# Designing a minibinder against a bacterial GAF domain

The target is a bacterial GAF domain-containing protein, of which the sequence below may be just one domain. The site is a mostly helical surface where nonpolar side chains lie among histidines and charged residues.

Target sequence: MSEIKISEHPSHEQLLAQLRALLQPGESLLTHMANMSSLLYWSLPDVNWVGFYLRDGETLHLGPFQGKPACTLIPVGNGVCGTAAREQRTMHVPDVHAFPGHIACDSASNAEVVVPVIHAGEVWGVLDVDSPIAGRFTEADVHLLEMAARLLEEHCASAAGRLFMLDKA

Starting 75-residue binder: DPFVFTKEEIKEVSEAAFKDGFDAEMLEYAFALLDEIGENGEDVVEDAPEDAERARAYARLYEALERRYGRSRAQ

Structure prediction before any mutation:
């Protein structure tokens, strides 16, 4: 059996530097979310889903992601993602099967962290990260993901805070 | 003598270190301390590191916490 080489994954500090460098000013929020999902998915060991849901009224809609196909619509207040959106706070769930009202989009997921993306005092969307390993995420992992969301928020507030580049003036 | 860091203090200082010119040494140290904290948010008791690079990061974290919360280590 081959051994896994841990040193091949960046440290949290290195990953933050890579995320900041990846998010070029002037690019769309769609591009940023796609790139963030990809970098986090491939950089964090033992993660089987990374992606965003975008809020439209009382519903979260599936945005850019890496991993298997997922739920396309999640009501605000339902599941881990919906709870993070309603309560405007990070949800760190070491075992999703013990979470009341869990929405099982992928039966292989056992741990989940959901971080709200806030714009102008409102939840704009959520960053959702899943692992097949219960207890996978440490407080350092949660903090990393919170800082990743803060990076995206900076671009929500900038002049290029467009979701998509097509101008429909 | 040891200094007690709360999870919230470490997170606040690390966010500032990231925004205020990206202090890589302090960020690396902050993440290491967060890895030591259990999922219930316990404090970390930390002695000053002997390694010069880590000691500098520790000193910056200590000074940032002193400025923000008024804490100080006696001697």
């Amino acid at each position: 059996m081959s051994e896994i080489k841990i040193s091949e994954h960046p440290s949290h500090e290195q990953l933050l530097a890579q995320l900041r460098a990846l998010l070029q000013p002037g690019e769309s929020l769609l591009t940023h979310m796609a790139n963030m999902s990809s970098l986090l998915y491939w950089s964090l060991p033992d993660v089987n889903w990374v992606g965003f849901y975008l809020r439209d009224g009382e519903t979260l809609h599936l945005g850019p992601f890496q991993g298997k196909p997922a739920c396309t619509l999640i009501p605000v207040g339902n599941g881990v993602c919906g709870t993070a959106a309603r309560e405007q706070r990070t949800m760190h769930v070491p075992d999703v099967h013990a979470f009341p009202g869990h929405i099982a989009c992928d039966s292989a997921s056992n741990a989940e962290v959901v971080v709200p993306v806030i714009h102008a005092g409102e939840v704009w969307g959520v960053l959702d990260v899943d692992s097949p390993i219960a207890g996978r995420f440490t407080e350092a992992d949660v903090h990393l993901l919170e800082m990743a969301a803060r990076l995206l928020e900076e671009h929500c507030a900038s002049a290029a805070g467009r979701l998509f580049m097509l101008d429909k003036a | 003598d040891p200094f007690v860091f709360t999870k919230e203090e470490i997170k606040e200082v690390s966010e500032a270190a990231f925004k205020d010119g990206f202090d890589a040494e302090m960020l690396e140290y902050a993440f290491a301390l967060l890895d030591e904290i259990g999922e219930n948010g316990e404090d970390v008791v930390e002695d000053a590191p002997e390694d010069a690079e880590r000691a500098r990061a520790y000193a910056r974290l200590y000074e940032a916490l002193e400025r923000r919360y008024g804490r100080s280590r006696a001697q």

Every structure and outcome here comes from computational prediction, and nothing has been measured.

Binder helices 1 and 2 lie across target L16, H143 and M147, with target E139 toward one edge and R20 toward the other. Each mutant is made from, and compared with, the baseline, meaning the best design so far. Mutations are always in the binder.

## The turn between the helices

What do F18Y and F22P do? Binder F18, in helix 1, rests against target L16, R20, M147 and L151, while loop residue F22 touches target E13 and A17.

Result: Predicted binding is essentially unchanged, and the baseline stays. Y18 hydrogen-bonds to the backbone of target L16 but loses L151, and P22 leans on target R20. Gains and losses may cancel.

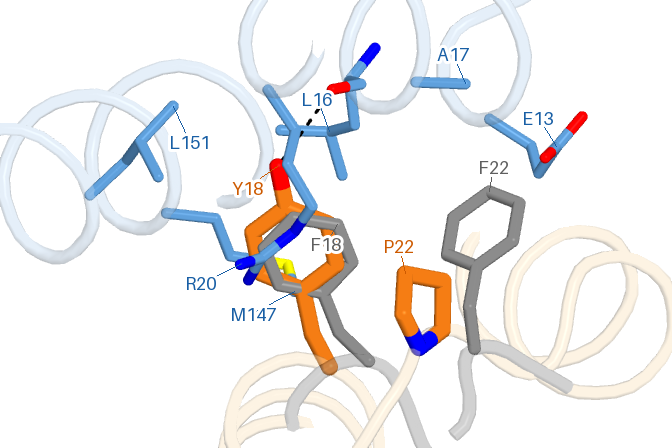
F18Y and F22P near target L16, R20 and M147, with old side chains gray, new ones orange and target residues blue. These views use one predicted model apiece and draw its polar contacts as dashes; a bond that most other predictions lack is treated as absent in the text.

What about K19L with F22G? Binder K19, in helix 1, only grazes target E154, and F22 lies against target E13 and A17.

Result: Predicted binding is improved, and this mutant becomes the baseline. L19 settles against target R150 and E154, G22 brushes R20, and binder G21 gains a backbone hydrogen bond to R20. Leucine may suit the nonpolar stems of those charged side chains, and glycine may free the turn, but their effects cannot be separated.

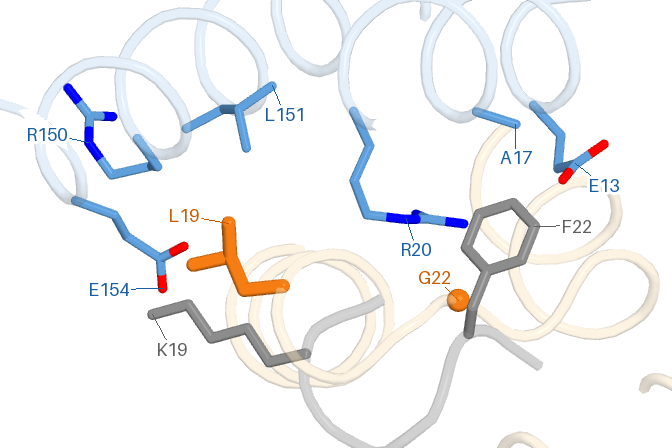
K19L and F22G near target R20, R150 and E154.

## The nonpolar middle and its borders

How do F31W and D35N fare in helix 2? Binder F31 nestles among target H12, L16, A140, H143, L144 and M147. Binder D35 hydrogen-bonds to target T138 and the A140 backbone.

Result: The mutant ranks lower. The binder shifts, leaving W31 against target E139, A140 and H143, and N35 without a lasting partner. Binder K7 and K11 lose their salt bridges to E139. Tryptophan may be too bulky, or neutral asparagine a weaker hydrogen-bond acceptor.

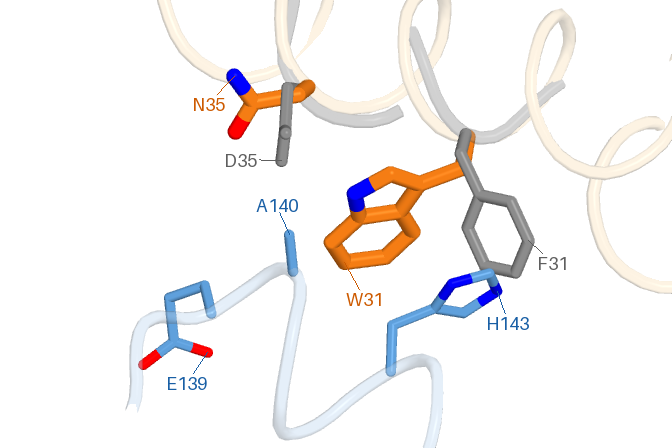
F31W and D35N near target E139, A140 and H143, with the old binder laid onto the new pose.

What follows from L19A and L34A? Binder L19 contacts target R150 and E154, and L34, in helix 2, contacts target E139 and H143.

Result: Predicted binding is greatly reduced, with no reliable placement of the binder. Trimming both leucines probably removes too much nonpolar contact.

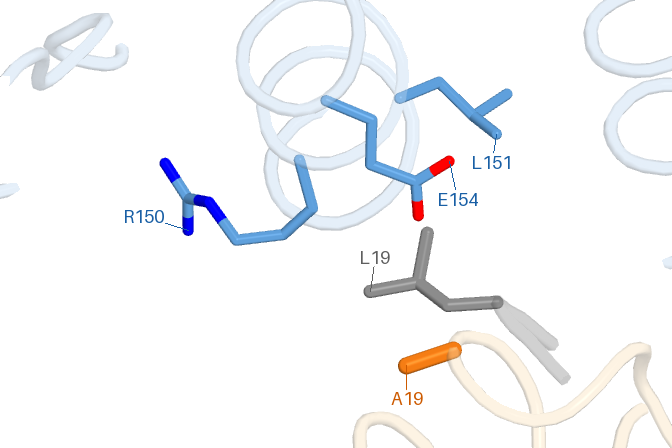
L19A near target R150, L151 and E154.

And L19M with L34M? These replace the same leucines, on target R150 and E154 and on target E139 and H143, with flexible, unbranched chains.

Result: This mutant is far inferior by the score. M19 keeps its partners and adds target L151, but M34 touches only target A140. Lost packing at position 34 may contribute.

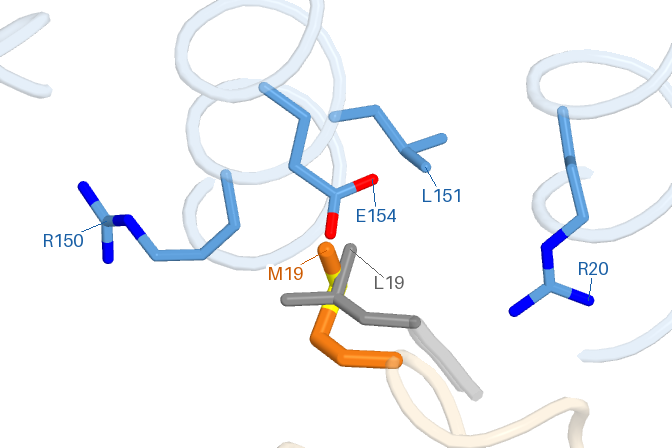
L19M near target R150, L151 and E154.

What happens with L19F and F31Y? Binder L19 lies on target R150 and E154, and F31 sits in the hollow between target L16 and H143.

Result: The mutant is much less likely to bind, by the model, and its position is uncertain. Tyrosine may bury an unpaired hydroxyl, or the ring at 19 may fit poorly.

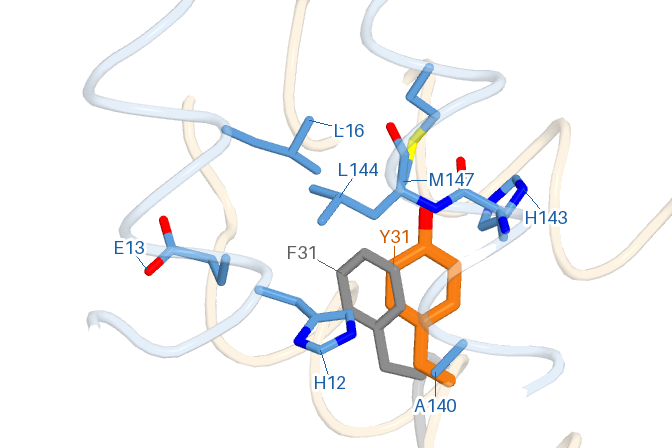
F31Y near target L16, H143 and L144, with the mutant laid onto the baseline pose.

What is the effect of F18Q and E28Q? Binder F18 covers target L16, R20, M147 and L151. Binder E28, in helix 2, presses against the like charge of target E13.

Result: The pair is predicted to be strongly deleterious, and no dependable complex emerges. Any relief of repulsion is probably outweighed by putting a polar amide on a largely nonpolar patch.

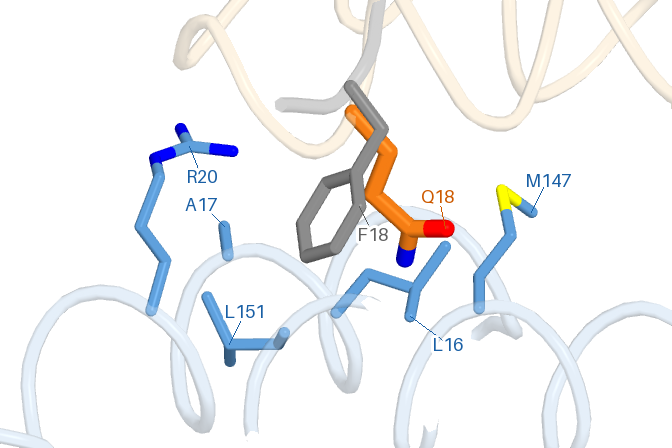
F18Q near target L16, R20 and M147, with the mutant laid onto the baseline pose.

Where do L19W and I37M lead? Binder L19 meets target R150 and E154, whereas I37, in helix 2, has no consistent target partner.

Result: The mutant ranks far lower. W19 touches only target L151, M37 stays clear of the target, and binder G21 loses its hydrogen bond to target R20. The large ring may disturb the turn, though M37 could also affect the fold.

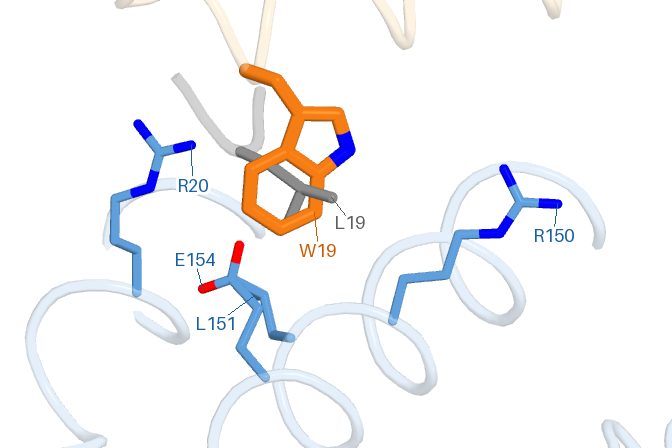
L19W near target R20, R150, L151 and E154.

How does the design respond to F18L and F31V? Both original rings touch target L16 and M147, and both replacements are nonpolar but smaller.

Result: Predicted binding is sharply reduced, and the model cannot place the binder with confidence. Nonpolar character alone seems insufficient, with size or ring shape mattering at one or both positions.

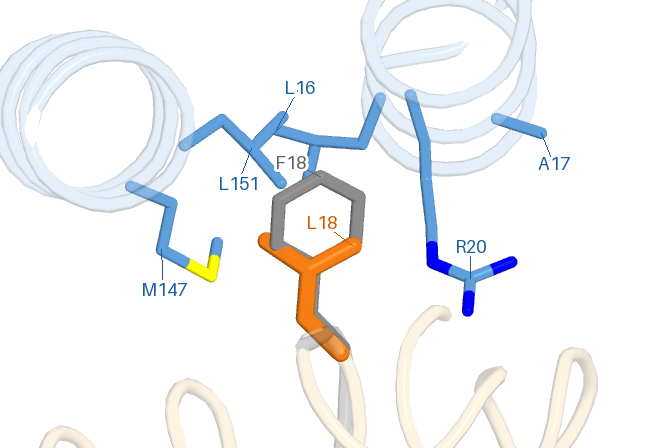
F18L near target L16, R20, M147 and L151.

## The polar edge around target E139

What do K7Y and D35E bring? Binder K7, in helix 1, forms a salt bridge with target E139, and D35 hydrogen-bonds to target T138 and the A140 backbone.

Result: By the score, the mutant is much inferior. Y7 hydrogen-bonds to target E139, but neither it nor binder K11 forms a salt bridge there. E35 keeps the T138 bond and loses the one to A140. Weaker charge pairing and the longer acid are both plausible causes.

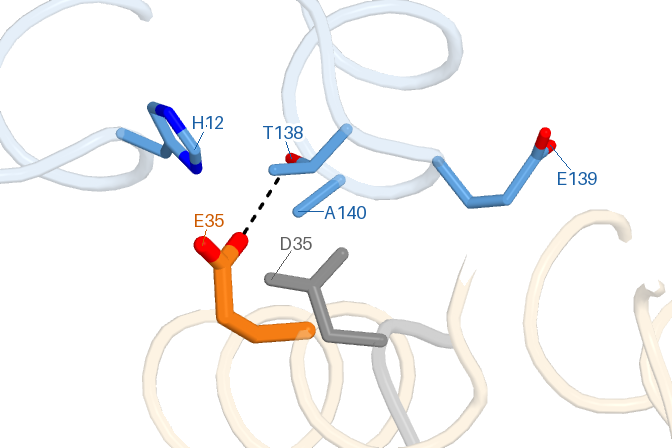
D35E near target T138, E139 and A140.

What about L34M with E39K? Binder L34 rests on target E139 and H143, while loop residue E39 skims target H92, P94 and E139.

Result: The model finds this mutant less likely to bind. K39 makes no persistent contact, and M34 touches target E139 and A140. Both L34M mutants lose that position's contact with H143, suggesting that leucine fits better.

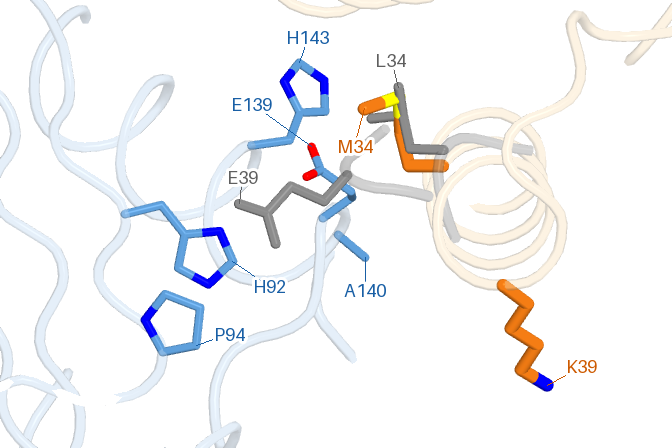
L34M and E39K near target P94, E139, A140 and H143.

How do F31N and E39R compare? Binder F31 fills the hollow lined by target L16, H143 and L144, and E39 lightly touches target H92, P94 and E139.

Result: The mutant ranks much lower, with no trustworthy binding arrangement. Small, polar asparagine probably leaves the hollow underfilled, although R39 may contribute.

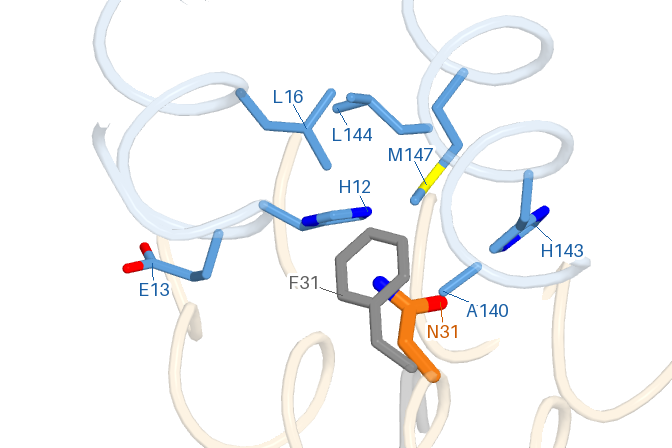
F31N near target L16, H143 and L144, with the mutant laid onto the baseline pose.

What comes of K7Y with S14T? In helix 1, binder K7 pairs with target E139, and S14 hydrogen-bonds to target H143.

Result: Predicted binding is heavily reduced. Y7 again hydrogen-bonds to target E139, and binder K11 again loses its salt bridge there. T14 merely brushes target H143 and M147, so its extra methyl may spoil the hydrogen-bond geometry.

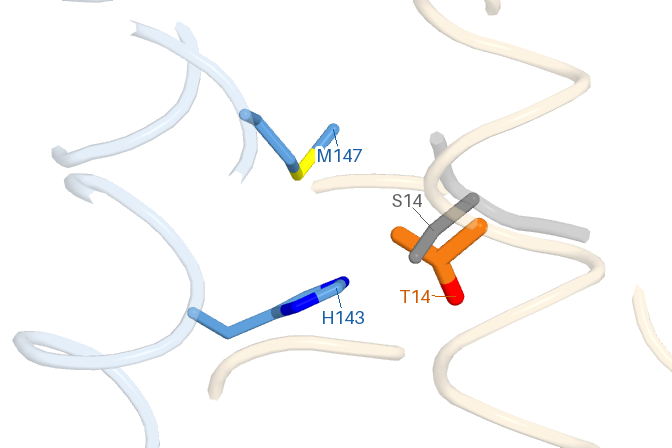
S14T near target H143 and M147.

## Helix 1 and its neighbor L34

What do E8R and E15T do? Binder E8 has no regular target contact, and E15 lies against target M147 and R150.

Result: The pair is predicted to be beneficial, and the mutant becomes the baseline. R8 remains off the target, and T15 has the same partners as E15, so contacts do not explain the gain. Removing two acids might suit this largely acidic site.

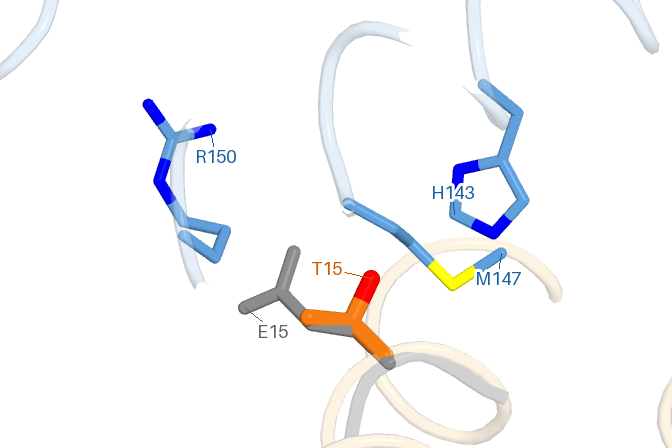
E15T near target H143, M147 and R150.

How do K11P and L34E fare? Binder K11 forms salt bridges with target E139 and E146 and leans on H143. Binder L34 touches target E139 and H143.

Result: The mutant is far less likely to bind, by the model, which finds no convincing placement. Proline removes the positive charge and may kink helix 1, while E34 may repel target E139.

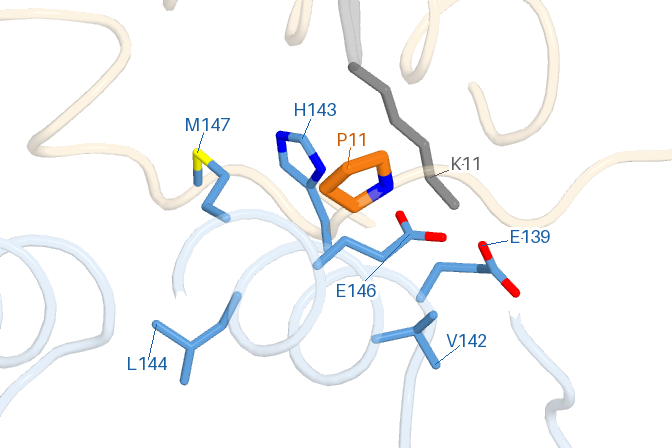
K11P near target E139, H143 and E146, with the mutant laid onto the baseline pose.

And I10V with L34E? Binder I10 just reaches target H143, and L34 sits against target E139 and H143.

Result: This combination is predicted to be highly deleterious. V10 loses contact. Binder E34, T15 and the K11 backbone gain hydrogen bonds to target H143, while binder S14 loses its own. The new bonds apparently cannot compensate, perhaps because an acid replaces leucine beside target E139.

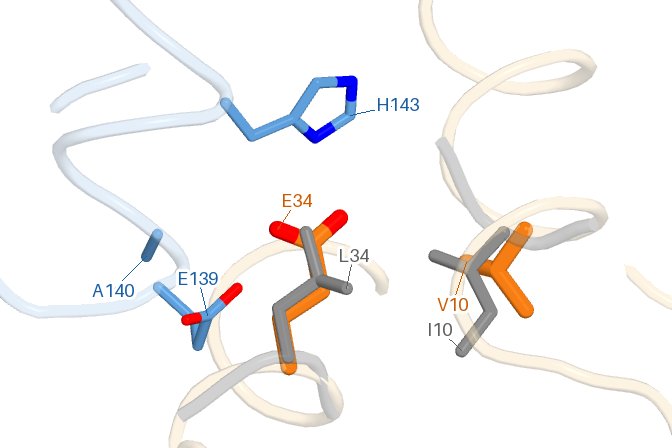
L34E and I10V near target E139, A140 and H143.

## What this target wants

The best design carries E8R, E15T, K19L and F22G. It ranks far higher than the start, and its interface is predicted with confidence.

Final sequence: DPFVFTKREIKEVSTAAFLDGGDAEMLEYAFALLDEIGENGEDVVEDAPEDAERARAYARLYEALERRYGRSRAQ

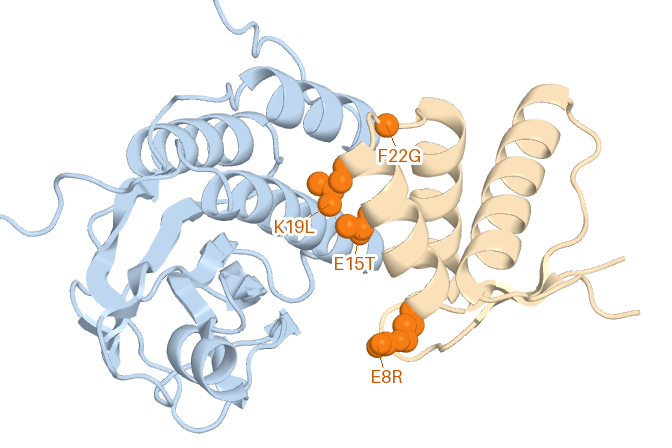
The final complex, with the target pale blue, the binder pale orange and side chains that differ from the start as orange spheres.

Because mutations come in pairs, preferences at single positions are inferences. The predictions favor binder rings on the nonpolar surface around target L16 and M147: F31, and F18 or possibly tyrosine. They favor leucines on either side, L19 on target R150, L151 and E154, and L34 on target E139 and H143.

The preferred polar contacts are binder K7 and K11 with target E139, K11 with E146, S14 with H143, and D35 with T138 and the A140 backbone. The favored design also has G22 in the turn, and R8 and T15 in helix 1.

The predictions argue against shrinking the rings, enlarging F31 or making it polar, replacing either leucine, adding an acid beside target E139, and giving up the lysine salt bridges.